Scientist: The target is a universal stress protein from Opitutaceae, possibly just one domain of it.

Target sequence: MKTILTPVDFSAISKAVVKSAAELARSLNARLILMHVVQPPVITSEYGAVMANIQEIVALSEKTAARHLELMVHKLQAAGLETSSVLLTGSPTLQIVDQAKKLDASFVVLGSHGHSALYDLLAGSTASGVLKKSPCPVVVIPPATTKKKRR

Starting binder, an 80-residue minibinder: PMTKEEVLAEFERIRKQHPGVEVKFPDEDPEDPYKTPIVIYLDPEQAGPEAVSLIAALLEANIDKDPKALEEAFKKFLKQ

Computed backbone of the complex, before any changes:
Amino acid sequence: MKTILTPVDFSAISKAVVKSAAELARSLNARLILMHVVQPPVITSEYGAVMANIQEIVALSEKTAARHLELMVHKLQAAGLETSSVLLTGSPTLQIVDQAKKLDASFVVLGSHGHSALYDLLAGSTASGVLKKSPCPVVVIPPATTKKKRR
Amino acid sequence: PMTKEEVLAEFERIRKQHPGVEVKFPDEDPEDPYKTPIVIYLDPEQAGPEAVSLIAALLEANIDKDPKALEEAFKKFLKQ
């Protein structure tokens, strides 16, 4: 059975990415594995006194991500797809490439995504790294910038 | 039977008819041809269900490893 690996960040673009991945999974009779990578903030030595608060923020992010993944998985399973999820913490590029290898993924579905300037920068880095290092084909879903009205 | 060049030209023609799909083939980076995956850009707002079926056929054919699979994927798609 073919495996599709779909990293998500829970944005509106991620929902479009998942919709496209689901359509491909259905056409290929493939299982769909959603994944999210919680990225810890970069900490310098001067932040030692706030380390416990950062760990609590990361733990809340992990708990929130797990709940979102569970809801997405249940919705996709109710639509008849064989779906599961993986929640990881660390470097998104490294985790995505490692998971694609571990799962013997048939392909990865990515967004060129993120709408905040900081998140766009990180997502751009992740996509570029995955495109160069992926062990399998990559499907890229562009953002709907021209069709989405500016506020 | 079509040559590789003829298959690629036919795919480009079909791709132009499906503006929400763009494909990057293997060997575009000669320094790392074995590690460069096929990349498919899919705009779901422009691409219809037929473009999704084309992408699924291309991914199933594993076209970056077998040029004959690309020809068969084309023949399958054109007969729809």
């Amino acid at each position: 059975m073919k495996t599709i690996l779909t990293p998500v960040d829970f944005s509106a673009i991620s929902k479009a990415v998942v919709k496209s991945a689901a359509e491909l999974a259905r056409s290929l009779n493939a299982r769909l594995i959603l994944m999210h990578v919680v990225q810890p903030p970069v900490i310098t030595s001067e932040y030692g006194a706030v380390m416990a608060n950062i760990q609590e923020i990361v733990a809340l992010s992990e708990k929130t991500a797990a709940r979102h993944l569970e809801l997405m998985v249940h919705k996709l399973q109710a639509a008849g797809l064989e779906t599961s999820s993986v929640l990881l913490t660390g470097s998104p590029t490294l985790q995505i490439v490692d998971q694609a290898k571990k799962l013997d993924a048939s392909f990865v579905v990515l967004g060129s995504h993120g709408h905040s300037a900081l998140y766009d920068l990180l997502a751009g880095s992740t996509a570029s790294g995955v495109l160069k290092k992926s062990p399998c084909p990559v499907v890229v879903i562009p953002p709907a910038t021209t069709k989405k009205k500016r506020r | 039977p079509m040559t590789k060049e003829e298959v690629l030209a036919e795919f480009e023609r079909i791709r132009k008819q499906h503006p929400g799909v763009e494909v990057k083939f293997p060997d575009e980076d000669p320094e790392d041809p074995y590690k460069t995956p096929i990349v498919i850009y899919l705009d779901p707002e422009q691409a219809g269900p037929e473009a999704v079926s084309l992408i699924a056929a291309l991914l199933e054919a594993n076209i970056d490893k077998d040029p004959k699979a690309l020809e068969e994927a084309f023949k399958k798609f054109l007969k729809q």

What does the site look like?

Colleague: It is a strand, V138 to I141, beside a nonpolar patch that includes L24, L28, F107 and P137. The binder's second strand pairs with the target's through backbone hydrogen bonds, and its second helix covers the patch. All structures and binding outcomes here are computer predictions, not measurements.

Scientist: What comes of changing the binder's I to H at position 38, D to E at 43, E to R at 45 and V to E at 52?

Colleague: A large predicted loss, with no reliable placement of the binder. I38 lay against the target's P137, and V52 against E23 and L24. A glutamate near E23 could be repelled, but any of these mutations may contribute.

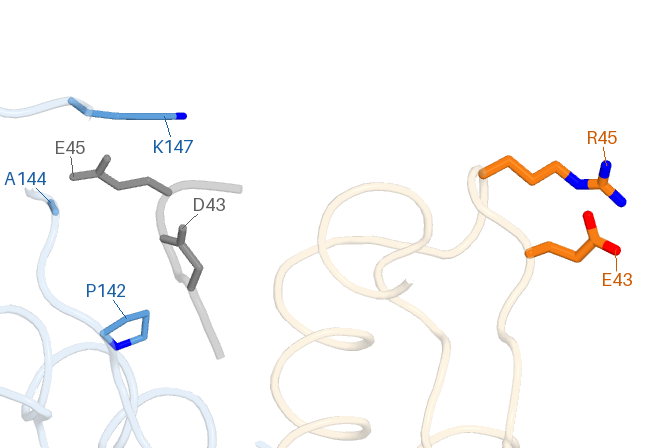
E to R at 45 and D to E at 43, overlaid on the earlier pose near P142, A144 and K147, with old side chains gray, new ones orange and target residues blue. The close-ups each come from a single predicted structure, whose polar contacts are dashed; the discussion ignores those that don't recur across predictions.

Scientist: And L to E at position 42 alone?

Colleague: That is predicted to destabilize the complex greatly. L42, on the pairing strand, touched the target's I141 and shared a backbone hydrogen bond with V140. No dependable pose remains, probably because a charge is costly in such nonpolar surroundings.

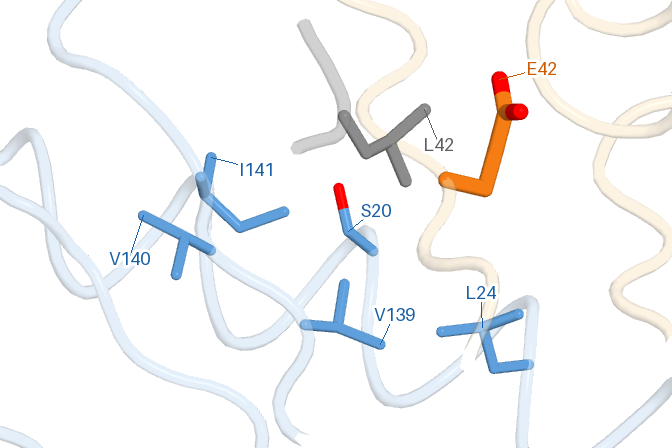
L to E at 42, superimposed on the earlier pose near the target's L24, V140 and I141.

Scientist: How about P to Y at position 37, Q to L at 46, E to Q at 60 and D to Y at 64?

Colleague: The variant shows a predicted loss, and its placement is uncertain. P37 rested on the target's L131 and E60 on K2, while the other two had little contact. Losing proline's rigidity or the charge beside K2 might matter.

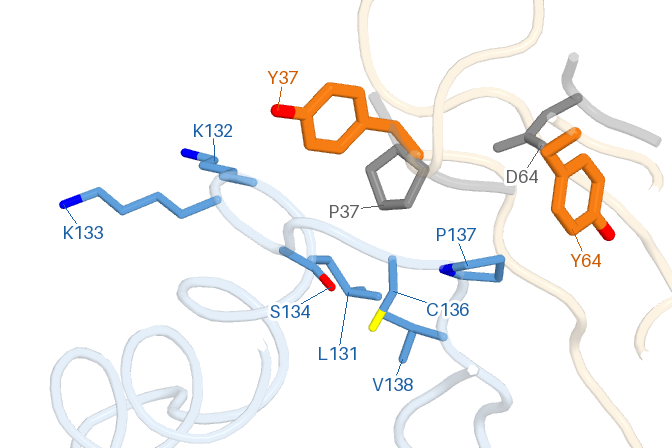
P to Y at 37 and D to Y at 64, with the target's L131, C136 and P137.

Scientist: Suppose we take Y to H at position 41, L to Q at 42, I to K at 55 and E to Y at 60.

Colleague: The predicted loss is large, with no trustworthy pose. Y41, L42 and I55 covered the target's V140, I141 and L24, respectively. More polar replacements plausibly suit those greasy partners poorly.

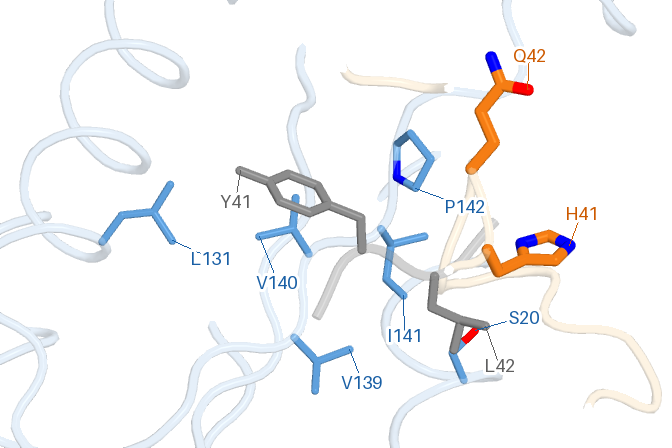
Y to H at 41 and L to Q at 42, overlaid on the earlier pose beside the target's V140 and I141.

Scientist: What about P to Q at position 26, L to Y at 42, V to I at 52 and L to M at 59?

Colleague: Together they give a large predicted gain, making this the best design so far. The binder shifts, and Q26 reaches the target's L131. Y42 keeps the old contacts and adds L24, I52 moves from E23 and L24 to S27, and M59 keeps F107 while exchanging P137 for K2, L28 and S106. Broader coverage may help, though no single mutation can take the credit.

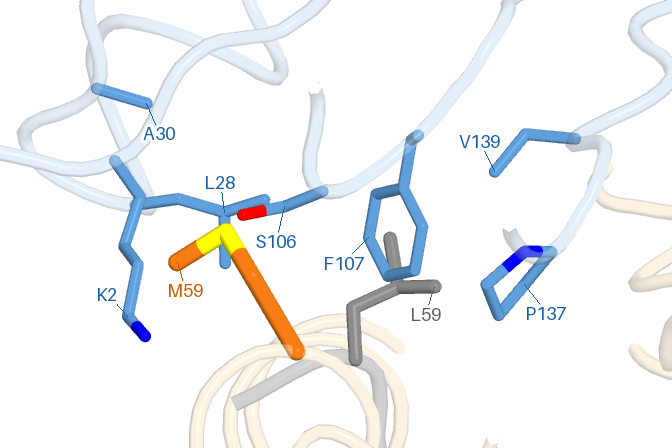
L to M at 59 among the target's K2, L28, S106 and F107.

Scientist: From that design, what of P to R at position 37, I to T at 38, D to R at 43 and L to K at 58?

Colleague: They are predicted to destabilize the complex severely, leaving its arrangement unresolved. P37 met the target's L131 and S134, I38 paired with V138, D43 touched P142 and L58 grazed F107. Added positive charge may be unwelcome, with the target's K132 and K133 near position 37.

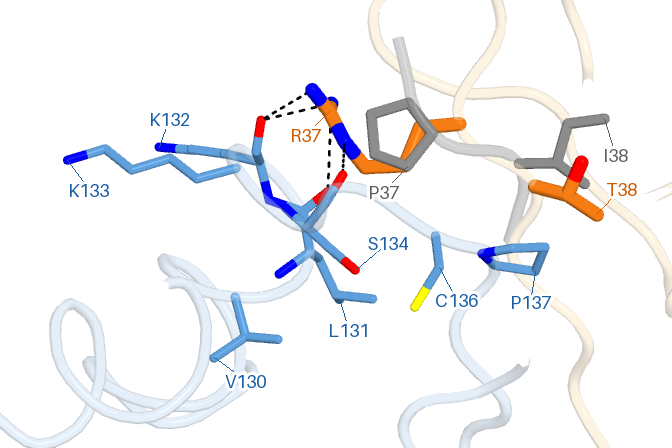
P to R at 37 and I to T at 38 near the target's L131, K132, K133 and P137.

Scientist: And P to Q at position 37, Y to R at 41, Q to R at 46 and D to Y at 64?

Colleague: A large loss is predicted, without a credible pose. Besides replacing the proline, this puts a charge where Y41 covered the target's V140 and a bulky ring where D64 met C136. Their effects cannot be separated.

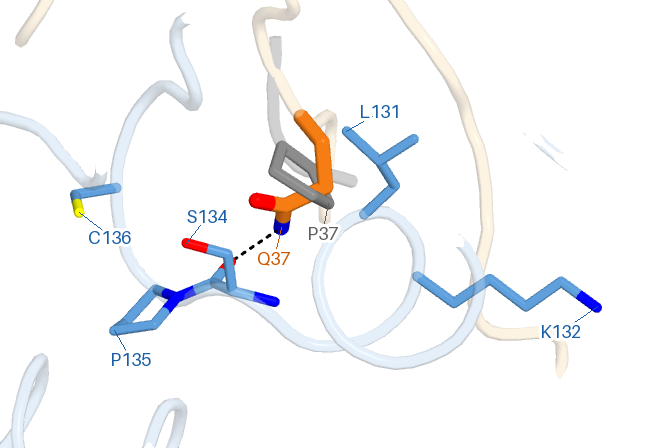
P to Q at 37 beside the target's L131, S134 and C136.

Scientist: How does the binder fare with D to G at position 43, E to D at 45, I to R at 52 and E to D at 60?

Colleague: It suffers a large predicted loss and has no well-defined placement. E45 hydrogen-bonded to the target's T145, which the shorter aspartate may not reach. Glycine could also loosen the loop, and arginine may crowd the spot where I52 met S27.

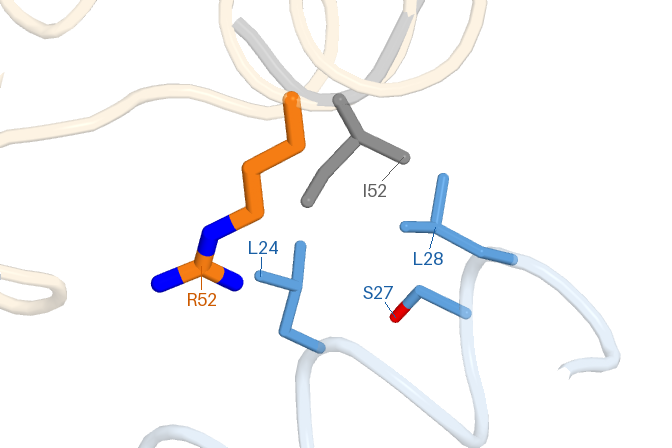
I to R at 52, superimposed on the earlier pose near the target's L24, S27 and L28.

Scientist: Take I to Y at position 40, Y to F at 41, Y to M at 42 and D to Q at 64.

Colleague: That set is predicted to destabilize the complex greatly. The strand pairing survives and F41 still covers the target's V140, but the binder shifts. Position 40 loses F107, 42 trades L24 for S20, 64 leaves C136, and I55 lets go of L28 and F107. Pairing alone appears insufficient.

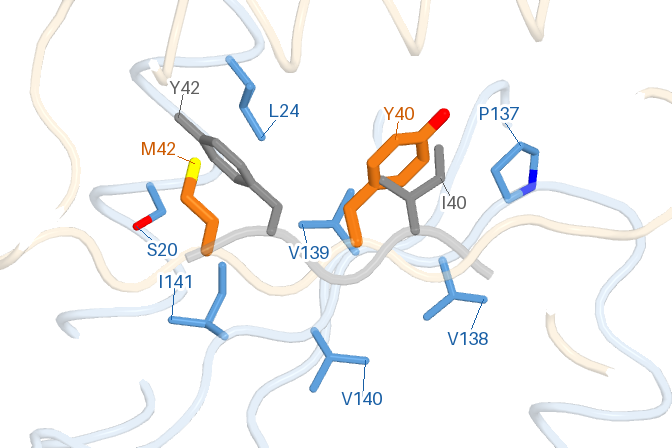
I to Y at 40 and Y to M at 42, with the target's S20, L24, V139 and I141.

Scientist: What does M to Q at position 59 do by itself?

Colleague: It brings a large predicted loss. Glutamine keeps the target's S106 and F107 and forms a hydrogen bond to K2, but gives up L28. Elsewhere, I40 loses F107 and Y42 loses I141. The new bond probably cannot repay the cost of a polar amide on this patch.

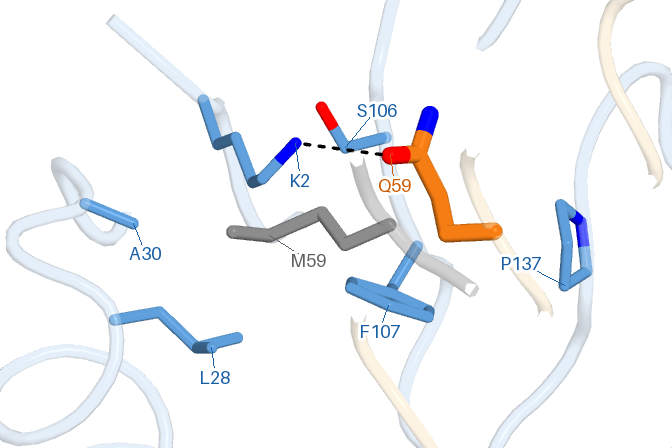
M to Q at 59 with the target's K2, L28, S106 and F107.

Scientist: And V to L at position 7, in the binder's first helix?

Colleague: It is predicted to stabilize the complex, and joins the best design so far. Neither side chain has a lasting target contact. The binder shifts, with P37 gaining C136 and P137 and I52 gaining E23, while I40 loses F107 and V139. The contacts don't explain the gain; leucine may improve the binder's own helix or core.

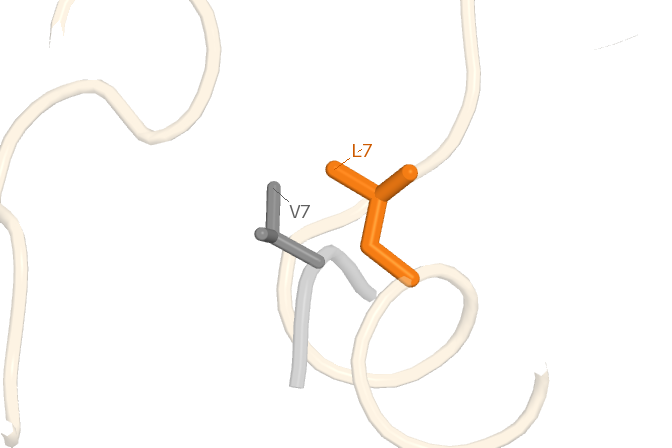
V to L at 7, with no target residue close enough to be drawn.

Scientist: With L7 in place, what about Q to N at position 26, Y to M at 42, I to Y at 55 and A to E at 56?

Colleague: The result is a large predicted loss and no reliable pose. Q26 hydrogen-bonded to the target's backbone at L131 and S134, where asparagine may fall short. Y42 met S20 and I141, I55 met L24, and A56 faced L28, an unlikely partner for glutamate.

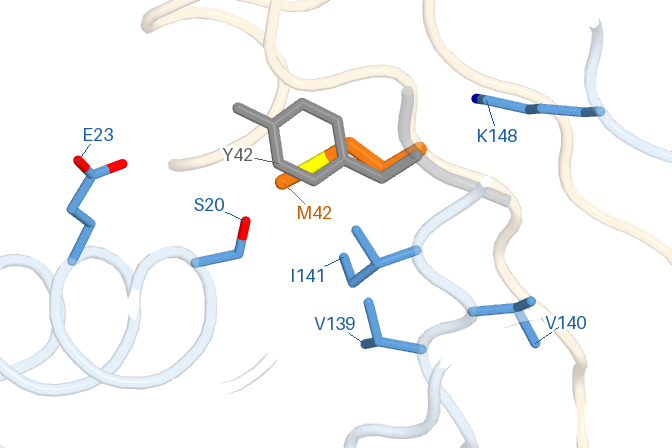
Y to M at 42 near the target's S20, V140 and I141.

Scientist: What if the only mutation is A to F at position 56?

Colleague: That is predicted to destabilize the complex. The ring still touches the target's L28, but the binder moves. I40 regains F107, while P37 leaves C136 and P137 and I52 leaves E23. The space may be too tight for a ring.

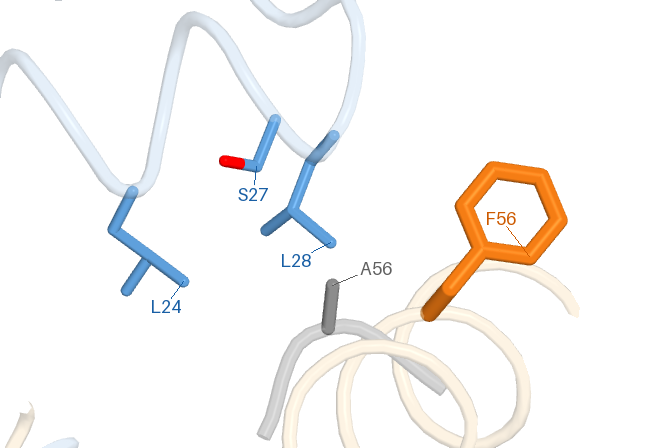
A to F at 56 facing the target's L24, S27 and L28.

Scientist: Consider V to F at position 39, E to K at 45, A to K at 56 and E to I at 60.

Colleague: Here the predicted loss is large. F39 adds the target's V138 to L131, and K56 still meets L28 as the binder shifts. However, K45 lacks the hydrogen bonds to T145, and I60 loses K2 and L28. Removing the glutamates could outweigh the added contact, as could enlarging position 56.

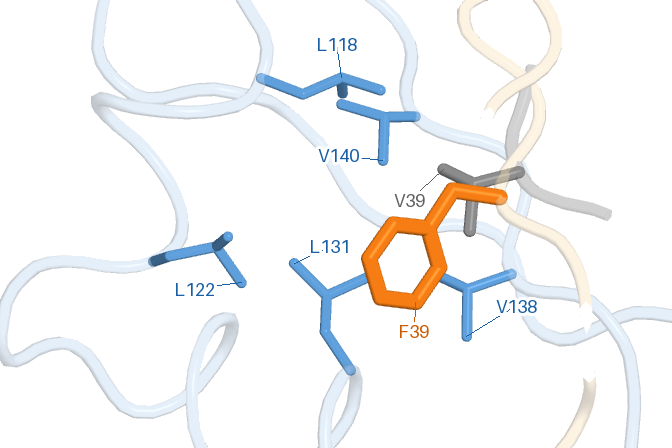
V to F at 39 among the target's L131, V138 and V140.

Scientist: And M to L at position 59, restoring the starting residue?

Colleague: That yields a predicted gain and becomes the best design so far. Leucine keeps methionine's contacts with the target's F107, P137 and V139, dropping V138. Being less flexible, it may fit at lower cost. This suggests the earlier joint gain owed more to the mutations that accompanied methionine.

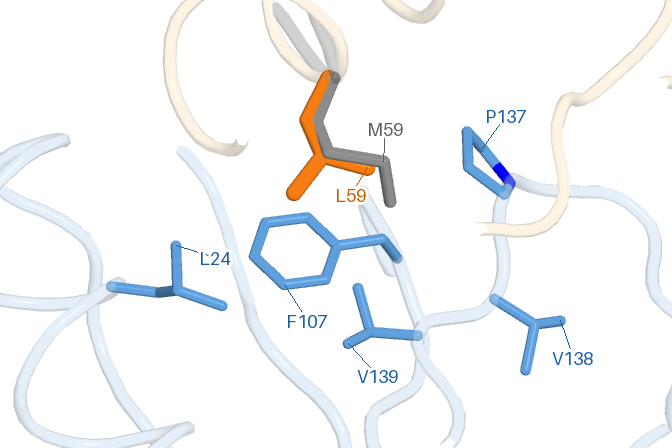
M to L at 59 against the target's F107, P137 and V139.

Scientist: What happens with I to L at position 38?

Colleague: Predicted stability is essentially unchanged, so I38 stays. Both residues make the backbone hydrogen bond with the target's V138, which depends little on which of these similar side chains is present.

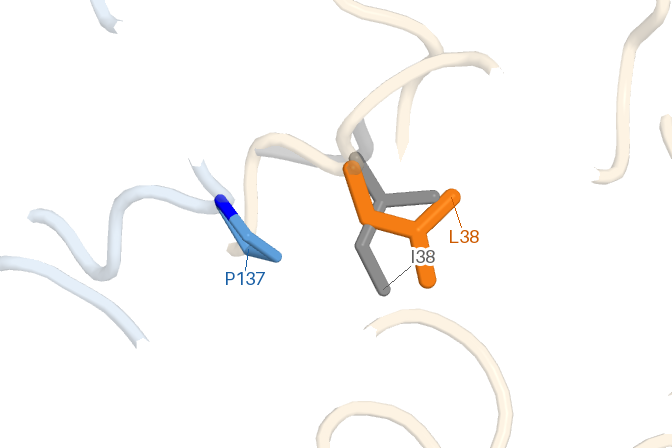
I to L at 38 beside the target's P137.

Scientist: And A to L at position 56?

Colleague: A large predicted loss follows. Leucine touches the target's F107 instead of L28, while Y42 loses S20, I55 loses L24 and E60 loses K2. As with phenylalanine, the extra bulk seems to disturb neighboring contacts.

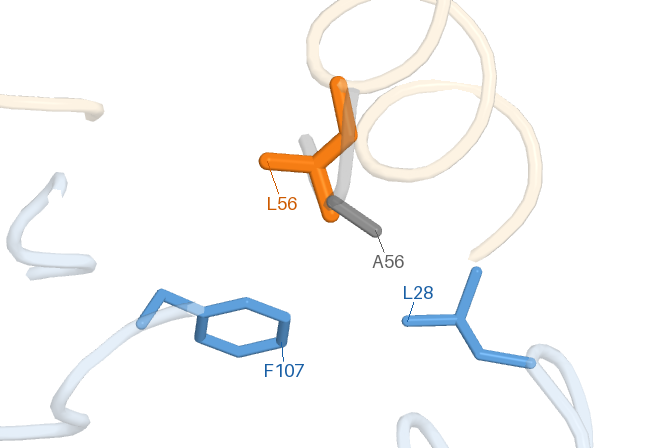
A to L at 56, with the old binder overlaid on the new pose near the target's L28 and F107.

Scientist: Which design comes out best overall?

Colleague: The one carrying V to L at position 7, P to Q at 26, L to Y at 42 and V to I at 52. It shows a large predicted gain over the start, and its interface is modelled with confidence.

Its sequence is: PMTKEELLAEFERIRKQHPGVEVKFQDEDPEDPYKTPIVIYYDPEQAGPEAISLIAALLEANIDKDPKALEEAFKKFLKQ

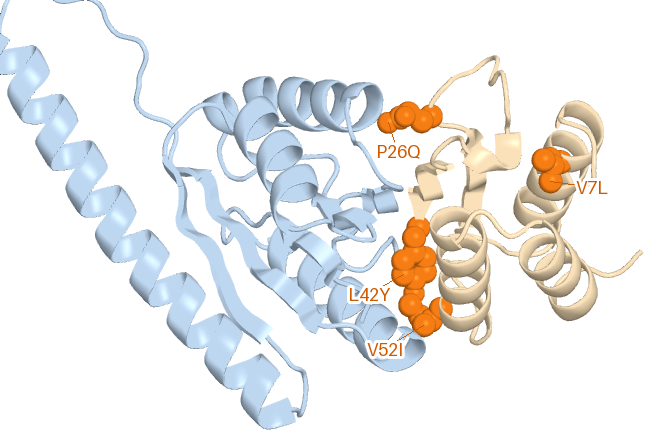
The whole final complex, with the target pale blue, the binder pale orange and side chains that differ from the start as orange spheres.

Scientist: So what does this target want from a binder?

Colleague: The predictions favor a strand whose positions 38, 40 and 42 pair with the target's V138 and V140. Position 38 accepts isoleucine or leucine, while 42 suits a large, mostly nonpolar side chain against I141. On the helix, they favor aliphatic residues at 52 and 55 over L24, a small alanine at 56 against L28, and leucine at 59 against F107, P137 and V139. Away from the interface, leucine is preferred to valine at 7.

Around the edges, the best design has P37 against the target's C136 and P137, Q26 and E45 making hydrogen bonds, and E60 forming a salt bridge with K2, though none of these is tested alone. The clearest things to avoid, by these predictions, are a negative charge at 42, a polar side chain at 59 and bulk at 56.